# Side-chain replacements in an antibody against D-alanine–poly(phosphoribitol) ligase subunit 2

The antibody covered a largely helical surface of D-alanine–poly(phosphoribitol) ligase subunit 2 from *Fournierella*, where exposed hydrophobic side chains lay between acidic residues and adjoining loops. All structures and binding outcomes described here were computed, not measured.

Target sequence: MNEAQFEQKVRCLLAEACGSSAALNEGADLLETGLLDSLALITLLAGLEDMGVEIQPTQVERDAFRTADSIAELCKTFARQAGVVV

Starting antibody Fv: VH: QVQLQESGPGLVKPSETLSLTCTVSGGSITHFRRVFGWIRQPPGKGLEWIGSILLMWDPKYNPSLKSRVTISVDTSKNQFSLKMNSMTAADTAVYYCARQILYRNKGSPPGATLYVDYWGQGTLVTVSS VL: QSALTQPPSVSGAPGQRVAISCTGSSANSGAGFLVHWYQQLPRTAPKLLIYGNSKRPSGVPDRFSGSQSGTSASLVITGLQPEDEADYFCQSNEGGSADLVFGTGTKVTVL

Predicted starting complex, target first:
């Protein structure tokens, strides 16, 4: 799939994992607000794994999970490495 | 095949601390999708969730037990542990360690839950003077 | 913590069909209500029987089936066998959390 399609799927997955579309709001801090708690993070990573993108949380700086935009960039980087996106 | 084995004392005196260890074989405990925890069953009664540890560092506990329970992980030994303070006769039960897996429902509506895919054999802990 | 309600017991003759209900509260029954089932044979540990409402792990006979509708889930055993005599527990999560919630348990007796 192309990167735009992949990013759309990631943002949808993030909102589902957090249980709120507020997770997608511009500049929302998912860590400070607790929207991305441990269960939400496991859910996000499992959805990515099901798409062929494996990210172990110990491989990545915590700040990469702080906003929807930082998560999208992180996921695109791993997707390119896995050959999931062109 | 993944196996879970409880170890620890079968007899604990009232007011003392229970300490149990679960050894996991046939699989690593370090993957994010695998959640480890403890469940107990008083003789002749139902199942009670004690707690689980997410991402190897984020414990969640049954609110009724939270004040006296600690769950921890030793990744170098592929083990996780339960400590429960202030034991009473009401805590007499079979204690199971458990591996839990995230299930994602991708349908409508979407949802995610944890289920137990492997149980230990269970160890009877009796609280008696 | 909420419990999932199950009948205390059900019974059937060999070859018959039995059904076990698992009912959540309104807090447990919203979008994404997902139920898992465990079989506990006498003096043994529980074993996963059904996950995600209706999925069977490898090795579970197809005479066991699960379904969910609204606030309730059901485990159905067709072609009841003597070895199906056991306790059955449903399980879900406390709404939106990692906390496990077990059902009250159902004893199946084979007549």
């Amino acid at each position: 799939m192309n990167e735009a399609q992949f990013e759309q799927k990631v943002r949808c997955l993030l909102a589902e994992a957090c249980g709120s579309s507020a997770a997608l709001n511009e500049g929302a801090d998912l860590l400070e607000t607790g929207l991305l708690d441990s269960l939400a993070l496991i859910t996000l990573l499992a959805g990515l794994e099901d798409m062929g993108v494996e990210i172990q949380p110990t491989q990545v700086e915590r700040d990469a999970f702080r906003t929807a935009d930082s998560i999208a960039e992180l996921c695109k980087t791993f997707a390119r490495q896995a050959g999931v996106v062109v | 095949q993944v196996q879970l084995q409880e170890s620890g004392p079968g007899l604990v005196k009232p007011s003392e601390t229970l300490s149990l260890t679960c050894t996991v074989s046939g699989g690593s405990i370090t993957h994010f999708r695998r959640v480890f925890g403890w469940i107990r069953q008083p003789p002749g009664k139902g199942l009670e969730w004690i707690g689980s540890i997410l991402l190897m560092w984020d414990p969640k506990y049954n609110p009724s037990l939270k004040s006296r329970v600690t769950i921890s992980v030793d990744t170098s030994k592929n083990q996780f542990s339960l400590k429960m303070n202030s034991m009473t006769a009401a805590d007499t039960a079979v204690y199971y360690c458990a591996r839990q897996i995230l299930y994602r429902n991708k349908g409508s509506p979407p949802g995610a839950t944890l289920y137990v895919d492997y149980w230990g054999q269970g160890t009877l802990v009796t609280v008696s003077s | 913590q909420s419990a999932l309600t199950q009948p205390p017991s059900v019974s059937g003759a060999p070859g018959q069909r039995v059904a076990i209900s698992c009912t959540g509260s309104s807090a447990n029954s919203g979008a994404g209500f997902l139920v898992h089932w465990y079989q506990q044979l006498p003096r043994t540990a529980p074993k996963l029987l059904i996950y995600g409402n209706s999925k069977r792990p490898s090795g579970v006979p197809d005479r066991f089936s699960g379904s969910q509708s609204g606030t309730s889930a059901s485990l159905v055993i067709t072609g009841l066998q003597p070895e199906d005599e056991a306790d059955y527990f449903c399980q879900s999560n406390e709404g939106g959390s990692a906390d496990l919630v077990f059902g009250t348990g159902t004893k199946v007796t084979v007549l």

Antibody residues are labelled heavy or light and numbered sequentially along each chain. Each design was built on, and compared with, the best so far, termed the reference.

## Heavy Pro33, Glu58 and Met114

Proline in place of heavy Arg33, glutamate in place of Asp58 and methionine in place of Leu114 were flagged for a large predicted loss of affinity. Heavy Pro33 lacked arginine's salt bridges to target Glu49 and Asp50, and heavy Met114 left target Leu39. Although heavy Glu58 paired with target Arg62, the pose shifted, and the starting antibody remained the reference.

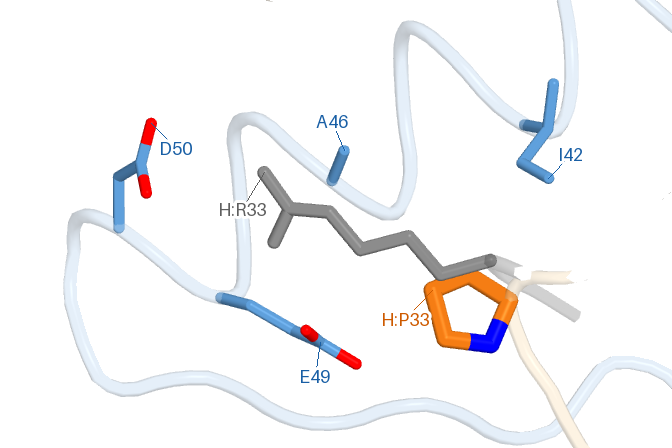
Proline (orange) in place of heavy Arg33 (gray), with target Ile42, Ala46, Glu49 and Asp50 (blue). Dashes in these pictures mark polar contacts in a single prediction; the description keeps to bonds found in a majority of the models.

## Heavy Val55, Gly56 and Glu60

With valine in place of heavy Leu55, glycine in place of Met56 and glutamate in place of Lys60, the antibody was predicted to bind more tightly. Heavy position 55 released target Ser38 and Ile42 and, like position 56, only grazed target Pro57 and Thr58. Heavy Glu60 hydrogen-bonded to the side chain and backbone of target Ser38, which lysine had not contacted, perhaps offsetting repulsion from target Asp37. The combination became the reference.

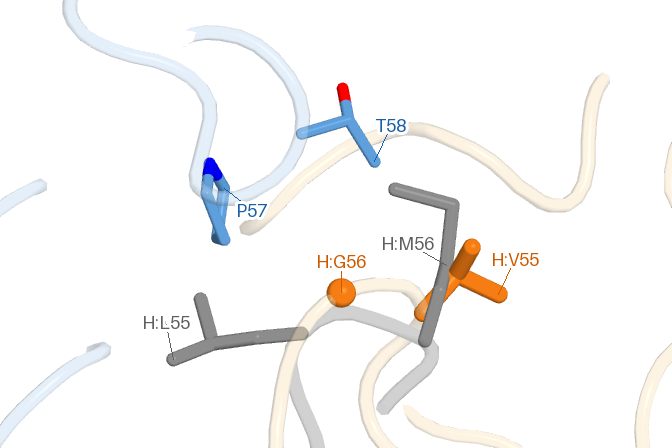
Valine and glycine in place of heavy Leu55 and Met56, the old binder overlaid on the new pose, with target Pro57 and Thr58.

## Heavy Tyr54

Following substitution of tyrosine in place of heavy Leu54, expected binding was about the same. The ring added target Ser38 and Leu41 to leucine's contacts with Ile42 and Pro57, but heavy Phe32 lost packing and a backbone hydrogen bond, possibly cancelling the benefit. Leucine stayed.

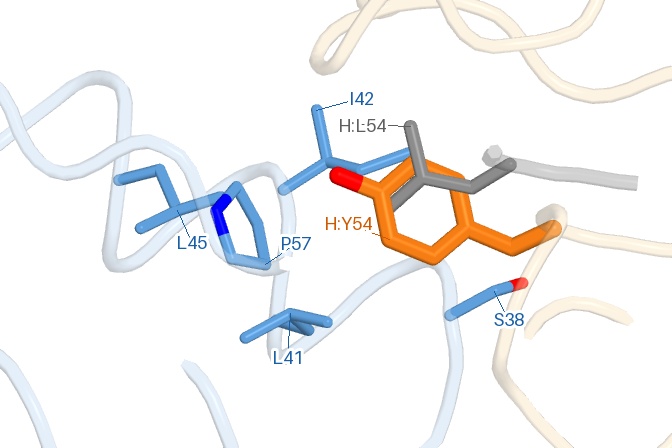
Tyrosine in place of heavy Leu54, with target Ser38, Leu41, Ile42, Leu45 and Pro57.

## Heavy Arg32

Arginine in place of heavy Phe32 represented a predicted gain for binding. It preserved packing against target Leu45, Gln56 and Pro57 while forming salt bridges with Glu49 and Glu54. A long side chain with a positive tip apparently suited this acidic border better than a neutral ring, and the design became the reference.

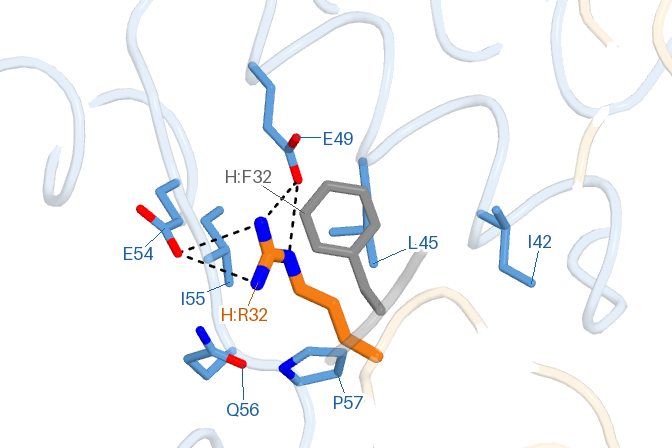
Arginine in place of heavy Phe32, with target residues including Leu45, Glu49, Glu54 and Gln56.

## Heavy Ser105

Serine in place of heavy Asn105 registered as probably neutral for predicted affinity. Neither small polar residue made a persistent target contact, and asparagine was retained.

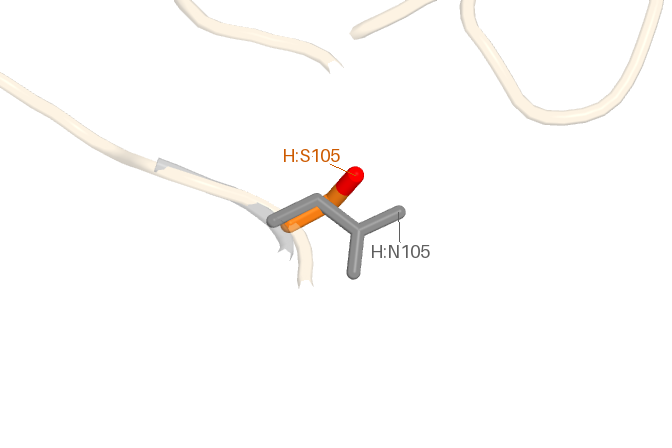
Serine in place of heavy Asn105, with no target residue close enough to be drawn.

## Heavy Ser33, Asn56 and Val102

After introduction of serine in place of heavy Arg33, asparagine in place of Gly56 and valine in place of Leu102, modelled binding was far weaker. Heavy Ser33 retained target Ile42 but lost Ala46 and the Glu49 salt bridge, plausibly a costly shortening. Heavy Asn56 rested against target Thr58, and heavy Val102 still met target Ile42. None was kept.

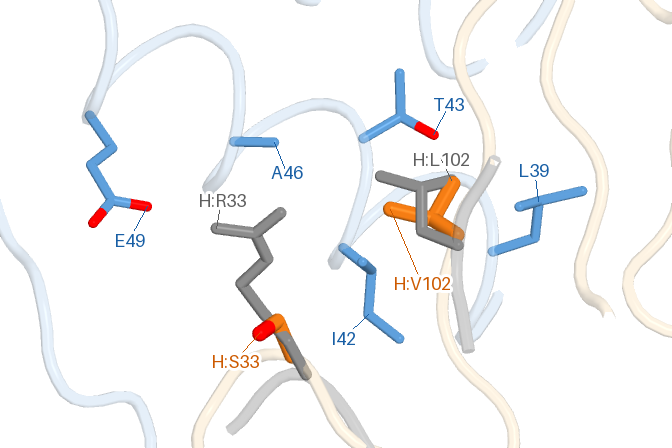
Serine and valine in place of heavy Arg33 and Leu102, with target residues including Ile42, Ala46 and Glu49.

## Heavy Val102

Given only valine in place of heavy Leu102, the antibody was expected to bind less tightly. Both residues contacted target Ile42, so the contacts did not explain the loss, though shorter valine may have fitted less snugly. The milder decline suggested that the preceding design's other replacements had also cost something. Leucine stayed.

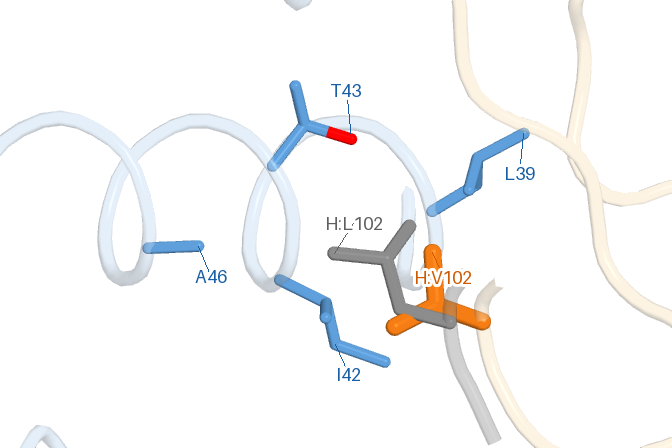
Valine in place of heavy Leu102, with target Leu39, Ile42, Thr43 and Ala46.

## Heavy Tyr54 with Arg32 present

Tyrosine in place of heavy Leu54, on the newer reference, proved immaterial to predicted binding. The ring added target Pro57, while heavy Arg32 lost contact with that residue and with target Leu45. Packing again seemed merely redistributed, and the reference stood.

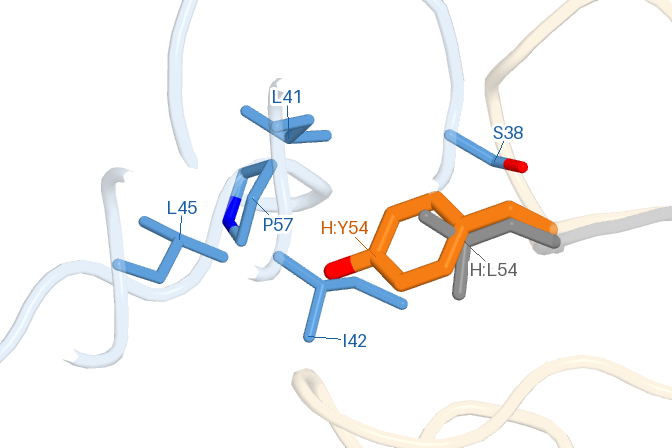
Tyrosine in place of heavy Leu54, with target Ser38, Leu41, Ile42, Leu45 and Pro57.

## Heavy His33, Tyr54 and Ser113

Histidine in place of heavy Arg33, tyrosine in place of Leu54 and serine in place of Thr113 signalled a predicted affinity gain. Heavy His33 exchanged the salt bridge to target Glu49 for a hydrogen bond and covered target Leu45, which heavy Arg32 vacated. Heavy Tyr54 lay against target Leu41, Ile42 and Pro57, while heavy position 113 remained marginal. Histidine may have complemented the otherwise neutral tyrosine, but its contribution was not isolated. All three entered the reference.

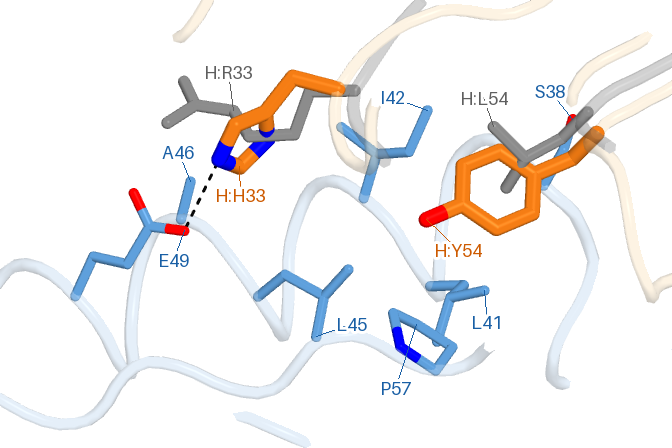
Histidine and tyrosine in place of heavy Arg33 and Leu54, with target residues including Leu41, Ile42, Leu45 and Glu49.

## Heavy Phe54 and Val102, light Val97

With phenylalanine in place of heavy Tyr54, valine in place of heavy Leu102 and valine in place of light Ser97, predicted binding loosened greatly. The ring kept its partners and added target Leu45, but light Val97 lost serine's faint contacts, and the salt bridge from heavy Asp58 to target Arg62 disappeared. Heavy Val102 had already been unfavorable alone, so the missing hydroxyl could not be singled out. The design was discarded.

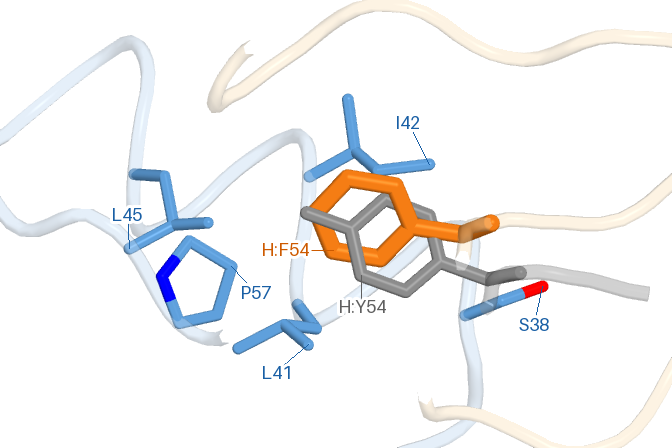
Phenylalanine in place of heavy Tyr54, with target Ser38, Leu41, Ile42, Leu45 and Pro57.

## Heavy Gln104

Carrying glutamine in place of heavy Arg104, the antibody was expected to hold the target less tightly. Arginine had rested on target Ala46 and formed a salt bridge with Asp50, whereas shorter, neutral glutamine only brushed Thr43 and Ala46. Both reach and charge probably mattered, and arginine stayed.

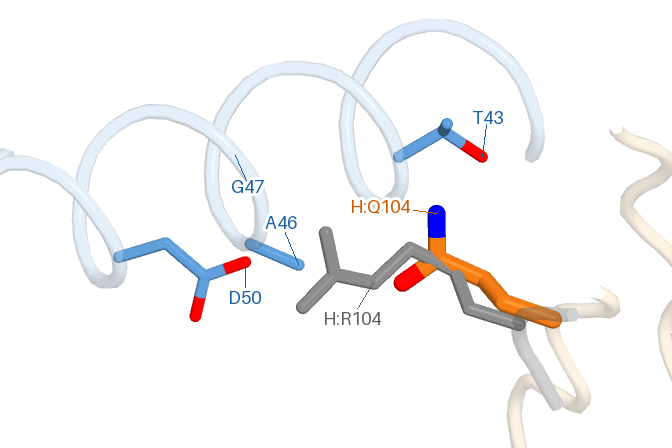
Glutamine in place of heavy Arg104, with target Thr43, Ala46, Gly47 and Asp50.

## Heavy Lys34 and Trp102, light Leu98

Lysine in place of heavy Arg34, tryptophan in place of heavy Leu102 and leucine in place of light Ala98 amounted to a large predicted loss. Heavy position 34 had been peripheral, and heavy Trp102 extended from target Ile42 to Thr43 and Ala46. Light Leu98, however, lost alanine's backbone hydrogen bond to target Asp37 and its contact with Leu39. The added bulk may have disturbed the fit, and nothing was retained.

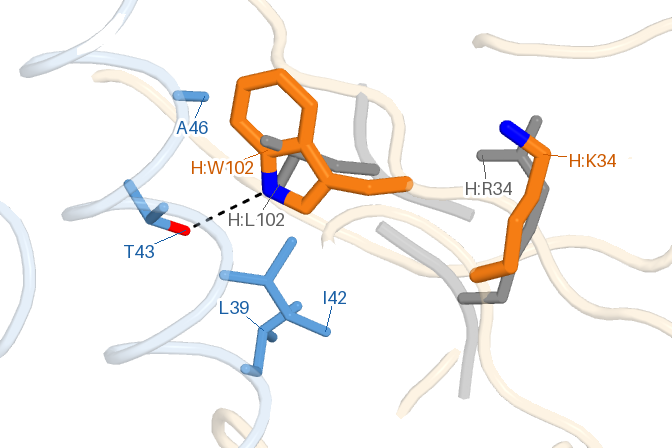
Tryptophan and lysine in place of heavy Leu102 and Arg34, with target Leu39, Ile42, Thr43 and Ala46.

## Heavy Asn32, Asp56 and Ile114

Asparagine in place of heavy Arg32, aspartate in place of Gly56 and isoleucine in place of Leu114 pointed to lower predicted affinity. Heavy Asn32 hydrogen-bonded to target Gln56 but surrendered the Glu49 and Glu54 salt bridges, a plausible cause. Heavy Asp56 gained a backbone hydrogen bond to target Arg62, and heavy Ile114 preserved packing with target Leu39. The reference stood.

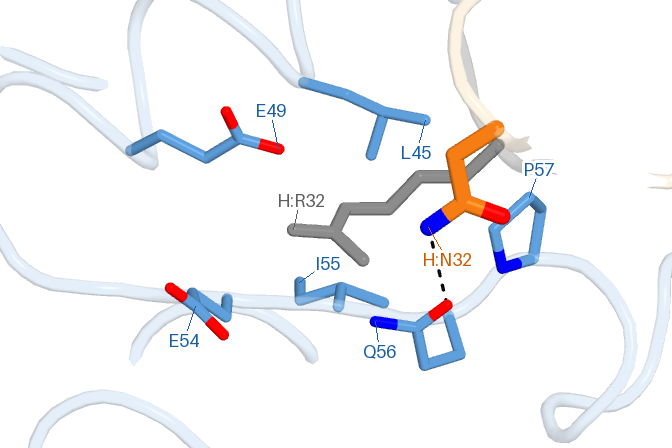
Asparagine in place of heavy Arg32, with target residues including Glu49, Glu54, Gln56 and Pro57.

## Heavy Lys104 and Gln114, light Asp97

After introduction of lysine in place of heavy Arg104, glutamine in place of heavy Leu114 and aspartate in place of light Ser97, computed binding was much looser. Heavy Lys104 failed to pair with target Asp50 despite its charge, and heavy Lys106 also lost that partner. Heavy Gln114 set a polar group against target Leu39, and light Asp97 brought like charge near target Asp37. Each could have contributed, and none was kept.

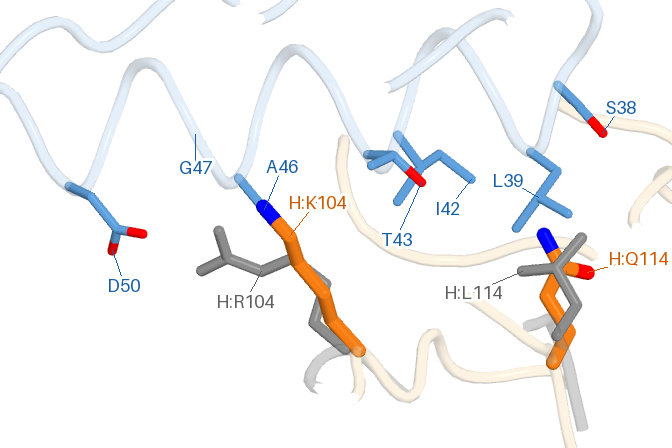
Lysine and glutamine in place of heavy Arg104 and Leu114, with target residues including Leu39, Thr43 and Asp50.

## Heavy Asn32 and Val114, light Phe93

With asparagine in place of heavy Arg32, valine in place of heavy Leu114 and phenylalanine in place of light Asn93, the antibody was expected to bind far less tightly. Heavy Asn32 substituted hydrogen bonds to target Glu49 and the Ile55 backbone for the salt bridges. Light Phe93 settled against target Leu39 as heavy Val114 and light Ala98 withdrew, apparently without compensating. The design was set aside.

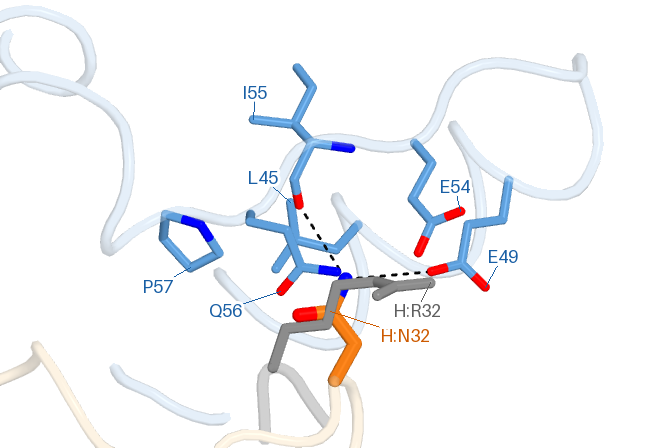
Asparagine in place of heavy Arg32, with target residues including Glu49, Glu54 and Ile55.

## Heavy Gly58

Glycine in place of heavy Asp58 constituted a predicted loss for binding. Removing the carboxylate abolished the salt bridge to target Arg62 and may have loosened the loop. A new backbone hydrogen bond from heavy Trp57 to that arginine seemingly fell short, and aspartate stayed.

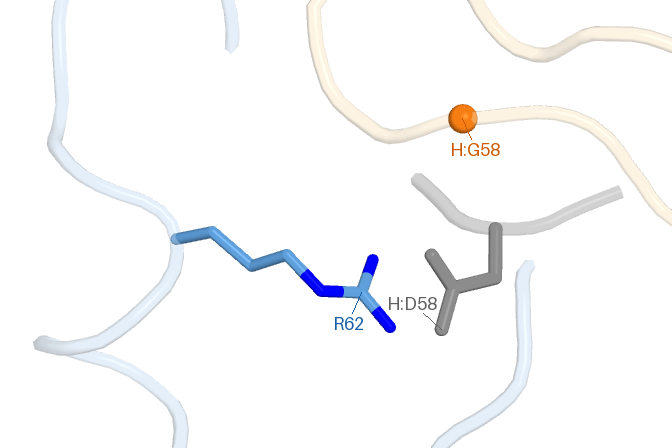
Glycine in place of heavy Asp58, with target Arg62.

## What the target favored

The best design carried heavy Arg32, His33, Tyr54, Val55, Gly56, Glu60 and Ser113, and was predicted to bind far better than the starting antibody.

Final sequence: VH: QVQLQESGPGLVKPSETLSLTCTVSGGSITHRHRVFGWIRQPPGKGLEWIGSIYVGWDPEYNPSLKSRVTISVDTSKNQFSLKMNSMTAADTAVYYCARQILYRNKGSPPGASLYVDYWGQGTLVTVSS VL: QSALTQPPSVSGAPGQRVAISCTGSSANSGAGFLVHWYQQLPRTAPKLLIYGNSKRPSGVPDRFSGSQSGTSASLVITGLQPEDEADYFCQSNEGGSADLVFGTGTKVTVL

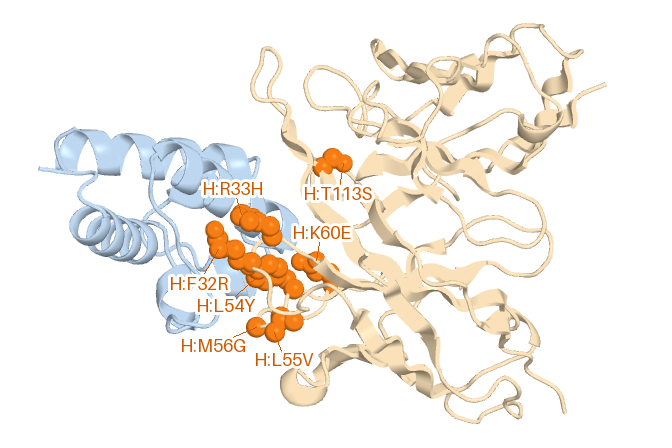
The final complex, with the target pale blue, the binder pale orange and side chains differing from the start as orange spheres.

The predictions favored charge complementarity around a hydrophobic center. Single replacements supported arginine at heavy 32 for target Glu49 and Glu54, arginine at heavy 104 for target Asp50, aspartate at heavy 58 for target Arg62, and leucine at heavy 102 for target Ile42. Leucine and tyrosine served comparably at heavy 54.

Evidence from combinations was less direct. It favored a side chain at heavy 33 able to bond with target Glu49, glutamate at heavy 60 for target Ser38, and heavy Leu114 with a small light Ala98 against target Leu39. Heavy Trp57, never varied, covered target Leu31, Leu41, Pro57 and Phe65.

The models argued against neutralizing the salt bridges at heavy 32, 58 and 104 or shortening heavy Leu102 and, more tentatively, against lysine at heavy 104 or added bulk around target Leu39 and Ile42. New contacts alone did not assure better predicted binding, particularly when established ones were lost.